# A nanobody against a DUF6504 domain-containing protein

The surface covered by the binder was a largely hydrophobic set of strands, bordered by a loop with charged side chains, on a DUF6504 domain-containing protein from an Anaerolineae bacterium. The binder was a nanobody of 122 residues. All structures and binding effects here were computed, not measured.

Target sequence: MTDIEYFNDPIALMVTINAMGEVSPRQFDWRDQQYTIVSVGRQWQTEDGRHVLVEIPNGDRFELHLDRADLRWRIIKAWRTLAAV

Starting nanobody: QVQLQESGGGLVQAGGSLRLSCAASGTISKIYIMGWYRQAPGKERELVASITSGGSTDYADSVKGRFTISRDNAKNTVYLQMNSLKPEDTAVYYCAVLVIQWRGGLVLANYWGQGTQVTVSS

Modelled complex:
């Protein structure tokens, strides 16, 4: 059973820009740790901003949110296992 | 470092029009989002309009059909055309940007202008 954890933590989001000018999330810094994004999942827009699901190498997933009110990226949810070492 | 230069605010009668401009300069790889926010006395700051580098727009419901956002990517400048102005539009209007900057890799950072007053008299 994977527990859902809720946050509202600002992050630093590192991106790449391809030859077509498309921006892709690649890494985020959260609580003094760097997390490499290996997969970008579903993305959607709500009234409070843009949401992006991402996965890191150990299979943990995070919901990142770009808040339309202040233009800051935050982690708002995580699906983590207890075996993260 | 990014600097934002706002212009175009002022006093206008209800039903009138204003055009706001904001030019971004400084150390910028790319501006991902440019936008306008406003804050009336005693209220929280709210989104008015934003536009992505690809041209996708987002508007507050209260301004849809009256305000038009546009950008000139070559000049790193965003515009807000405000038509059919109402006294309820009175606020300080802030330019805001989400930029891609080099900090040992490409990162997203946000910047805000100092604001320009828009006053709509009845």
């Amino acid at each position: 059973m994977t527990d859902i954890e809720y946050f509202n933590d600002p992050i630093a989001l590192m991106v790449t820009i391809n030859a077509m000018g498309e921006v892709s999330p690649r890494q985020f810094d959260w609580r003094d740790q760097q997390y490499t994004i290996v997969s970008v999942g579903r993305q959607w827009q709500t009234e409070d901003g843009r949401h992006v699901l991402v996965e890191i190498p150990n299979g943990d997933r995070f919901e990142l949110h770009l808040d339309r009110a202040d233009l800051r990226w935050r982690i708002i949810k995580a699906w983590r296992t207890l075996a993260a070492v | 470092q990014v600097q934002l230069q706002e212009s175009g605010g002022g006093l206008v009668q209800a039903g009138g029009s204003l055009r706001l401009s904001c030019a971004a300069s400084g150390t910028i790889s790319k501006i991902y989002i440019m936008g306008w926010y406003r804050q009336a006395p005693g209220k929280e700051r709210e989104l008015v309009a934003s536009i992505t580098s690809g041209g996708s727009t987002d508007y507050a419901d209260s301004v849809k059909g009256r305000f038009t956002i546009s950008r000139d990517n070559a000049k790193n400048t965003v515009y807000l055309q405000m038509n059919s102005l109402k006294p309820e539009d009175t606020a300080v209007y802030y330019c805001a940007v989400l930029v891609i900057q080099w900090r040992g890799g490409l990162v997203l950072a946000n910047y805000w202008g100092q604001g320009t007053q828009v006053t709509v008299s009845s």

Residues are numbered sequentially along each chain, without an antibody numbering scheme. In the starting model, the binder's CDR3 loop lay along a target strand, with Leu106 and Leu108 forming backbone hydrogen bonds to target Val15 and Leu13. Binder Ile33 and Tyr37 rested against target Leu71, and binder Asp58 formed a salt bridge with target Arg68. Each candidate carried one or two swaps in the nanobody and was compared with the current lead, the best design up to that point.

## CDR3 and the target's strands

The first candidate changed leucine 108 to valine and asparagine 110 to serine, both in CDR3, and was predicted to help binding. Val108 kept the backbone bond and the packing on target Val15 and Trp73, and added packing on target Leu13. Ser110 still touched target Leu71 but gave up a hydrogen bond to the backbone of target Asp70. Valine's preference for strands may have helped, although the swaps were not separated. This became the current lead.

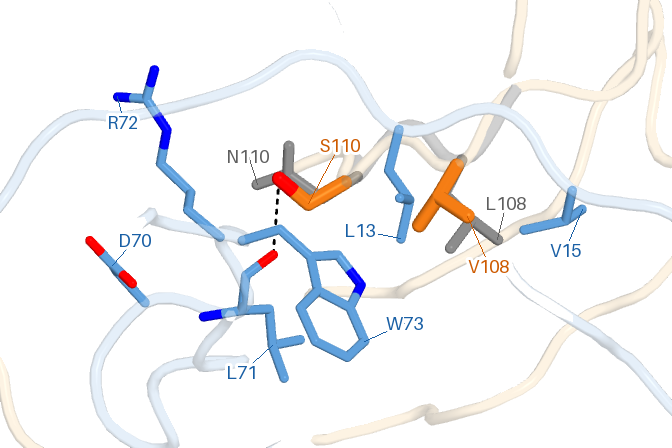
Leucine 108 to valine and asparagine 110 to serine near target Leu13, Val15, Leu71 and Trp73, with old side chains gray, new ones orange and target residues blue. In every panel, a dashed line is a polar contact in that particular model; some don't hold up in repeat predictions, and the text doesn't count them.

Leucine 98 to isoleucine with glycine 105 to threonine, also in CDR3, was likely a major setback. The model no longer placed the binder with confidence. Leu98 had packed on target Leu66 and Leu71, while Gly105 had only grazed target Met14. Either swap introduced branching next to the backbone, which could have disturbed the loop.

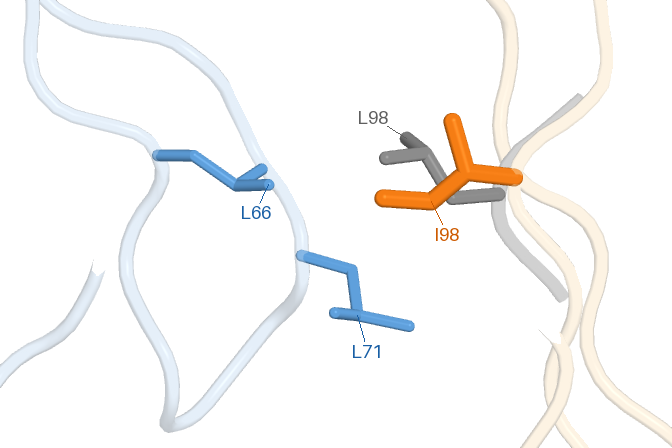
Leucine 98 to isoleucine beside target Leu66 and Leu71.

With isoleucine 33 to alanine in CDR1 and leucine 106 to phenylalanine in CDR3, binding was expected to weaken sharply. No reliable pose emerged. Ile33 had covered target Leu71, and Leu106 had lain across target Val15, Thr16 and Ile17, so two hydrophobic contacts were altered at once.

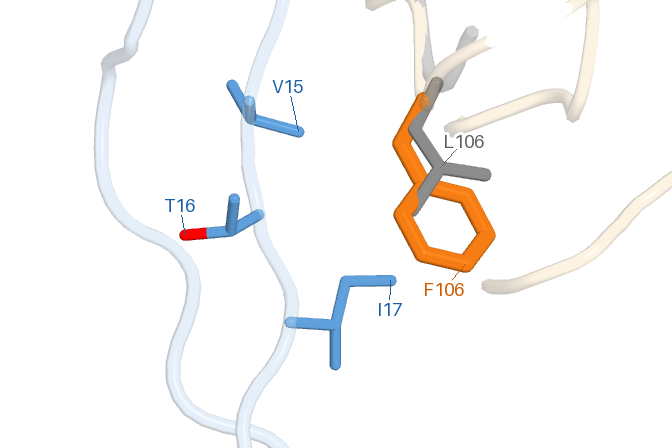
Leucine 106 to phenylalanine beside target Val15, Thr16 and Ile17.

Changing aspartate 58 to threonine in CDR2 and leucine 106 to aspartate hurt predicted binding badly, leaving the binder's placement uncertain. Threonine could not replace the salt bridge to target Arg68, and a charge at 106 would be costly to bury against target Val15 and Ile17. Either could explain the loss.

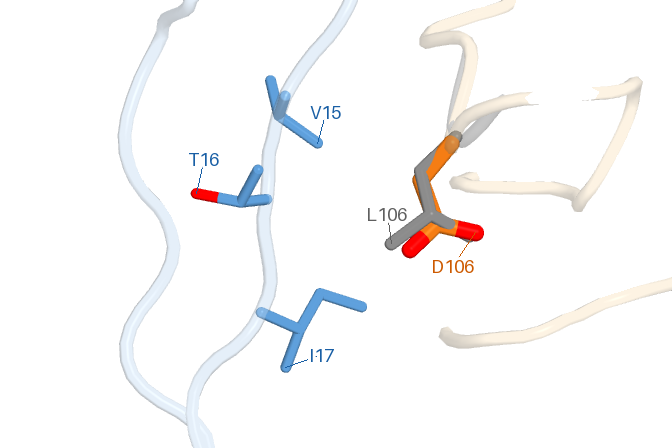
Leucine 106 to aspartate beside target Val15, Thr16 and Ile17.

Lysine 30 to glutamine in CDR1, paired with leucine 98 to isoleucine, was likely a severe setback, again without a dependable pose. Lys30 had donated a hydrogen bond to the backbone of target Gly21. Both candidates containing Ile98 had lost their pose, suggesting that leucine's shape mattered against target Leu66 and Leu71, though neither tested it alone.

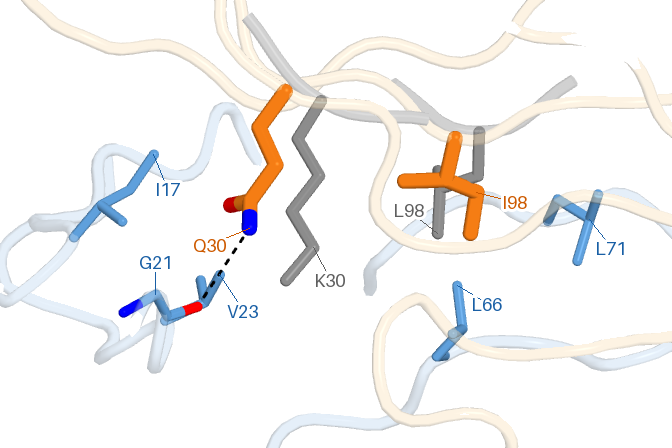
Leucine 98 to isoleucine and lysine 30 to glutamine near target Gly21, Val23, Leu66 and Leu71.

When leucine 106 to valine was combined with serine 110 to methionine, contact with the target was predicted to weaken greatly. The complex could not be modelled confidently. Valine may have been too short to reach target Ile17, or methionine too long for the spot beside target Leu71.

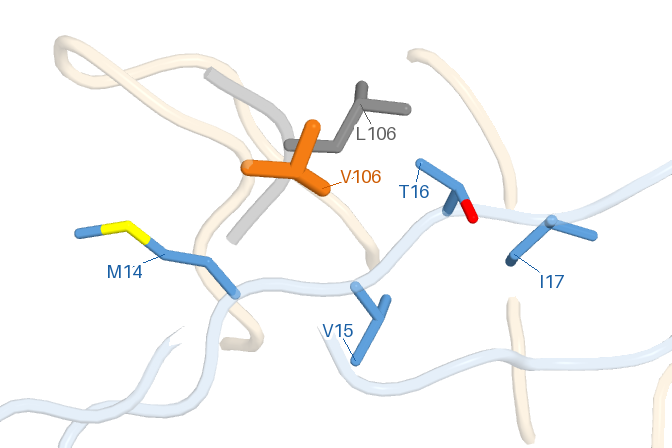
Leucine 106 to valine beside target Met14, Val15, Thr16 and Ile17.

## CDR1 and the area around target Leu71

Changing tyrosine 32 to arginine in CDR1 and serine 110 to threonine strongly hurt computed binding and gave no trustworthy pose. Tyr32 had packed on target Val23 and Ser110 on target Leu71. A charged group would be a poor partner for valine, but threonine's added methyl group could also have contributed.

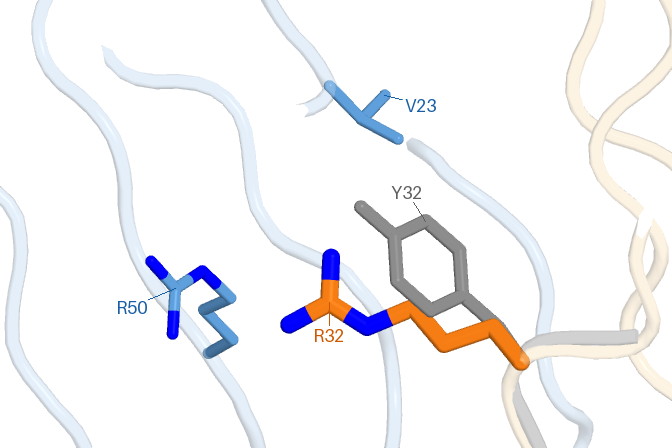
Tyrosine 32 to arginine, overlaid on the earlier design's pose, near target Val23 and Arg50.

Serine 29 to valine in CDR1, with alanine 96 to valine at the base of CDR3, was likely an improvement. Ala96 had hardly reached target Leu71, whereas Val96 packed against it. Val29 brushed target Ile17, where serine had made no lasting contact. Binder Tyr59 also gained a backbone hydrogen bond to target Arg68, while Ser110 eased away from target Leu71. Fuller hydrophobic coverage was a plausible cause, and both swaps were carried into the new current lead.

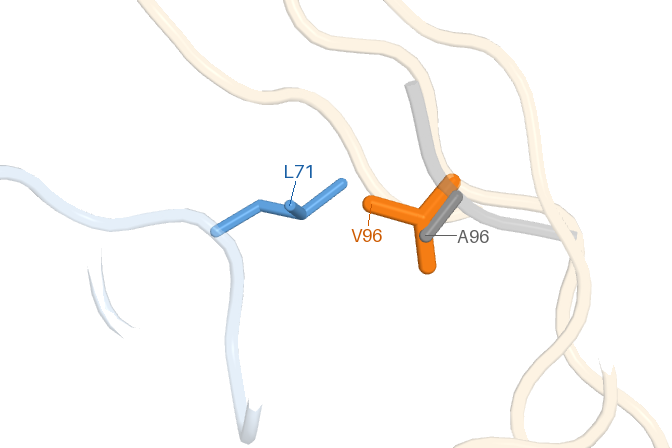
Alanine 96 to valine beside target Leu71.

## The strand edge and the charged loop

With isoleucine 100 to methionine and leucine 106 to alanine, both in CDR3, binding was expected to weaken substantially. Met100 retained target Ile17 and Val23 but lost Val15. Ala106 kept its backbone bond and packing with target Val15 but lost Ile17. Binder Lys30 and Tyr59 lost their hydrogen bonds, and Val108 stopped packing on target Leu13. New contacts from Ser110 to target Leu71 apparently did not compensate.

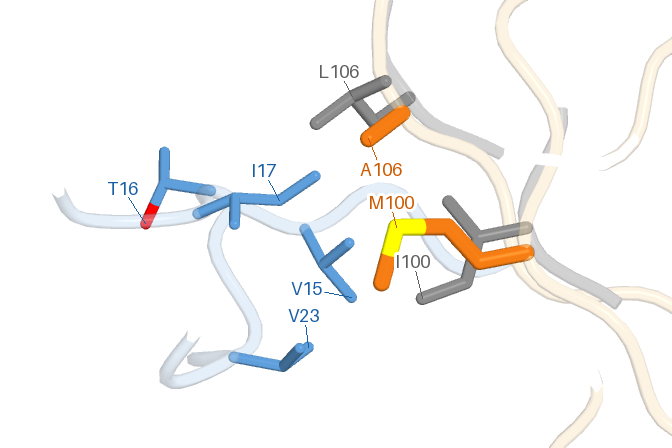
Leucine 106 to alanine and isoleucine 100 to methionine near target Val15, Thr16, Ile17 and Val23.

Changing aspartate 58 to serine and valine 108 to threonine hurt predicted binding. The salt bridge to target Arg68 dwindled to a glancing contact. Thr108 preserved the backbone bond and packing on target Trp73, but no longer packed on target Leu13 or Val15. Threonine resembles valine in shape, so its hydroxyl may have suited this oily patch poorly. Extra packing by binder Lys30 and Tyr37 did not offset the pair.

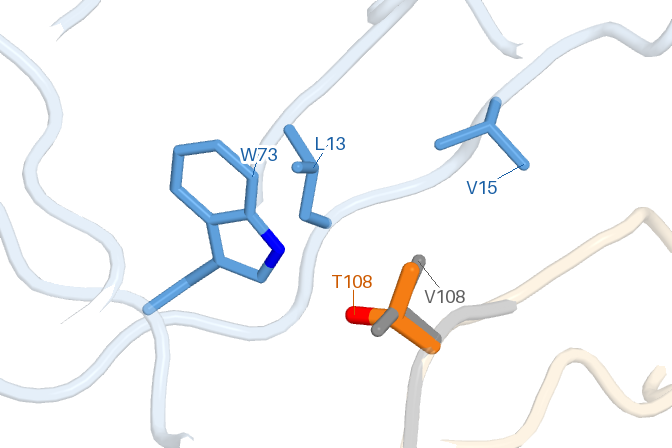
Valine 108 to threonine beside target Leu13, Val15 and Trp73.

Isoleucine 33 to alanine with leucine 106 to phenylalanine, now applied to the newer lead, was likely a setback. This time a pose held. Phe106 maintained the backbone bond and the packing on target Val15 and Ile17, while Ala33 fell out of contact with target Leu71. The visible loss was therefore at 33, although phenylalanine could not be cleared.

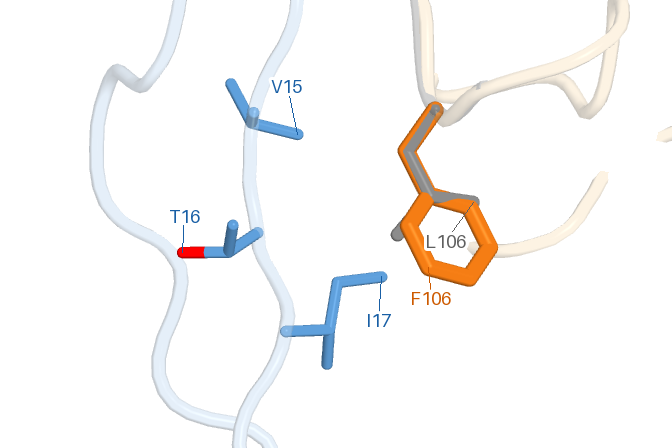
Leucine 106 to phenylalanine next to target Val15, Thr16 and Ile17.

When aspartate 58 to serine was combined with serine 110 to arginine, binding was predicted to weaken drastically, and no clear pose remained. Ser110 had only skimmed target Asp70, Leu71 and Arg72. Because Ser58 had earlier allowed a pose, the long, charged Arg110 may have added crowding or repulsion to the loss of the salt bridge.

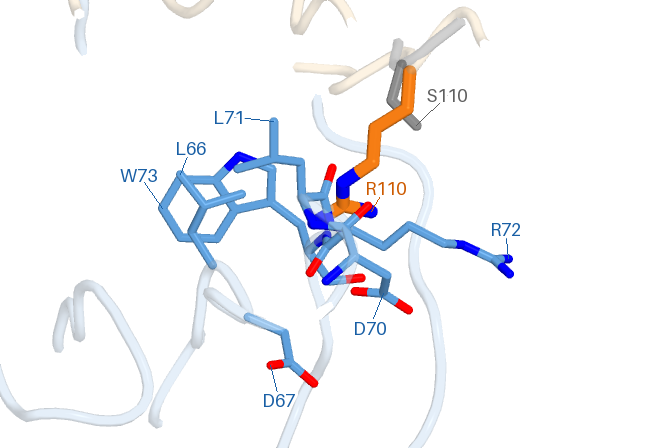
Serine 110 to arginine, overlaid on the earlier design's pose, near target Asp70, Leu71, Arg72 and Trp73.

## Side chains along CDR3 and CDR1

Changing valine 108 to isoleucine alone was about neutral for predicted binding. Ile108 kept the backbone bond and the packing on target Leu13 and Val15 but lost Trp73, while binder Ser110 gained packing and a hydrogen bond with target Leu71. The position seemed to tolerate either branched hydrophobic residue, and the current lead kept valine.

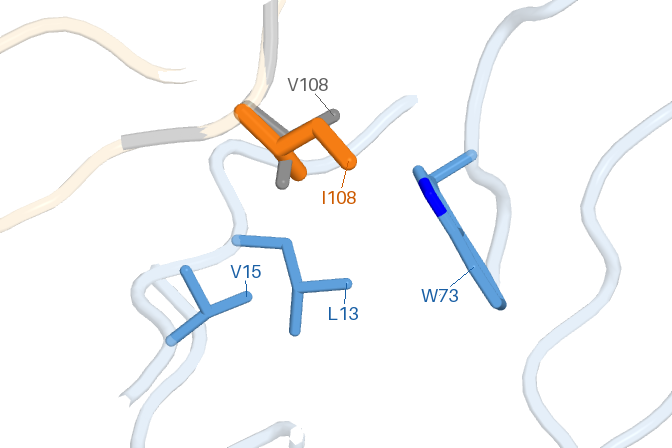
Valine 108 to isoleucine beside target Leu13, Val15 and Trp73.

Tyrosine 32 to leucine, also a single swap, was likely an improvement. In the current lead, Tyr32 no longer made steady contact with the target, and Leu32 only lightly touched target Val23. A smaller nonpolar side chain may have fitted better there, but so faint a contact did not fully explain the gain. This candidate became the current lead.

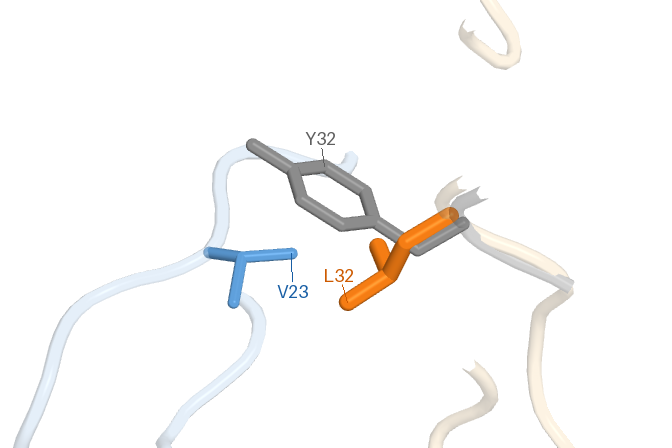
Tyrosine 32 to leucine beside target Val23.

With aspartate 58 to serine and serine 110 to phenylalanine, binding was expected to weaken severely. The model found no convincing placement. Once more, the charge facing target Arg68 was removed and a bulky group replaced the serine near target Asp70, Leu71 and Arg72. Since phenylalanine is uncharged, size was a possible problem shared with Arg110.

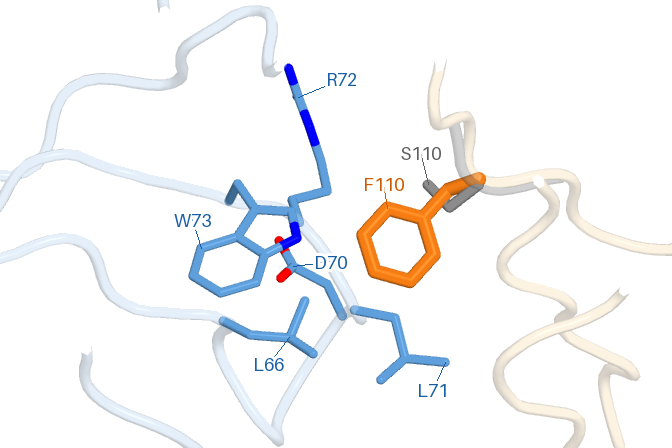
Serine 110 to phenylalanine, overlaid on the earlier design's pose, near target Asp70, Leu71, Arg72 and Trp73.

Changing leucine 106 to isoleucine alone hurt predicted binding heavily. Ile106 kept its backbone bond and packing with target Val15 but lost Thr16 and Ile17, and binder Tyr59 lost its bond to target Arg68. The two side chains have the same atoms, so leucine's branch point, farther from the backbone, probably let it reach across this strand.

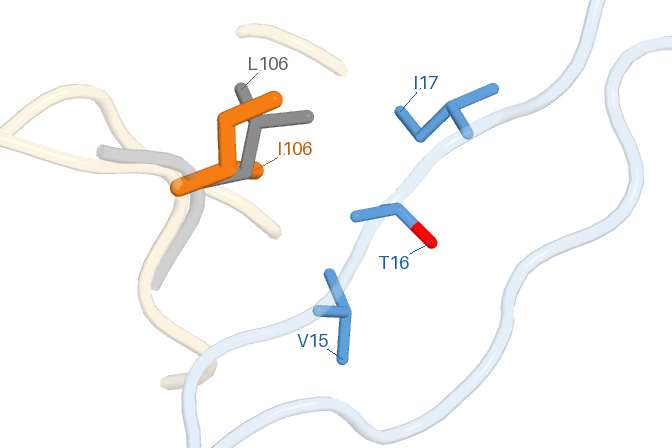
Leucine 106 to isoleucine beside target Val15, Thr16 and Ile17.

## What the target wants from a binder

The best design carried serine 29 to valine, tyrosine 32 to leucine, alanine 96 to valine, leucine 108 to valine and asparagine 110 to serine. Its interface was modelled confidently, and its predicted binding was far better than that of the starting nanobody.

Final nanobody: QVQLQESGGGLVQAGGSLRLSCAASGTIVKILIMGWYRQAPGKERELVASITSGGSTDYADSVKGRFTISRDNAKNTVYLQMNSLKPEDTAVYYCVVLVIQWRGGLVVASYWGQGTQVTVSS

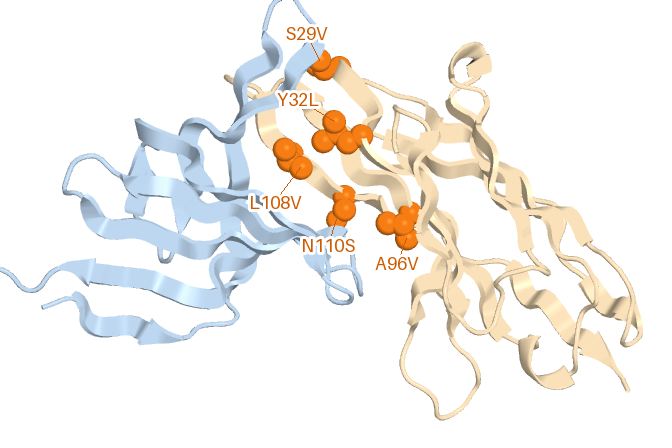
The final complex, with the target pale blue, the binder pale orange and the side chains that differ from the start as orange spheres.

The predictions favored a CDR3 that paired its backbone with target Leu13 and Val15 and covered the neighboring surface with well-fitted aliphatic side chains. That meant leucine at binder position 106, valine or isoleucine at 108, and isoleucine at 100 against target Val15, Ile17 and Val23. Binder Ile33, Tyr37 and Val96 surrounded target Leu71, with Leu98 on target Leu66. At the rim, leucine was preferred to tyrosine at 32, and Lys30 bonded to target Gly21. Against the target's charged loop, the favored designs kept Asp58 opposite Arg68, supported by binder Tyr37, Leu47 and Tyr59, with Trp112 on target Asp70.

The predictions argued most directly against replacing Leu106, even with isoleucine. On the weaker evidence of paired swaps, they also disfavored removing the charge at 58, shortening Ile33, placing isoleucine at 98, enlarging Ser110, and putting polar or charged groups against the target's hydrophobic strands.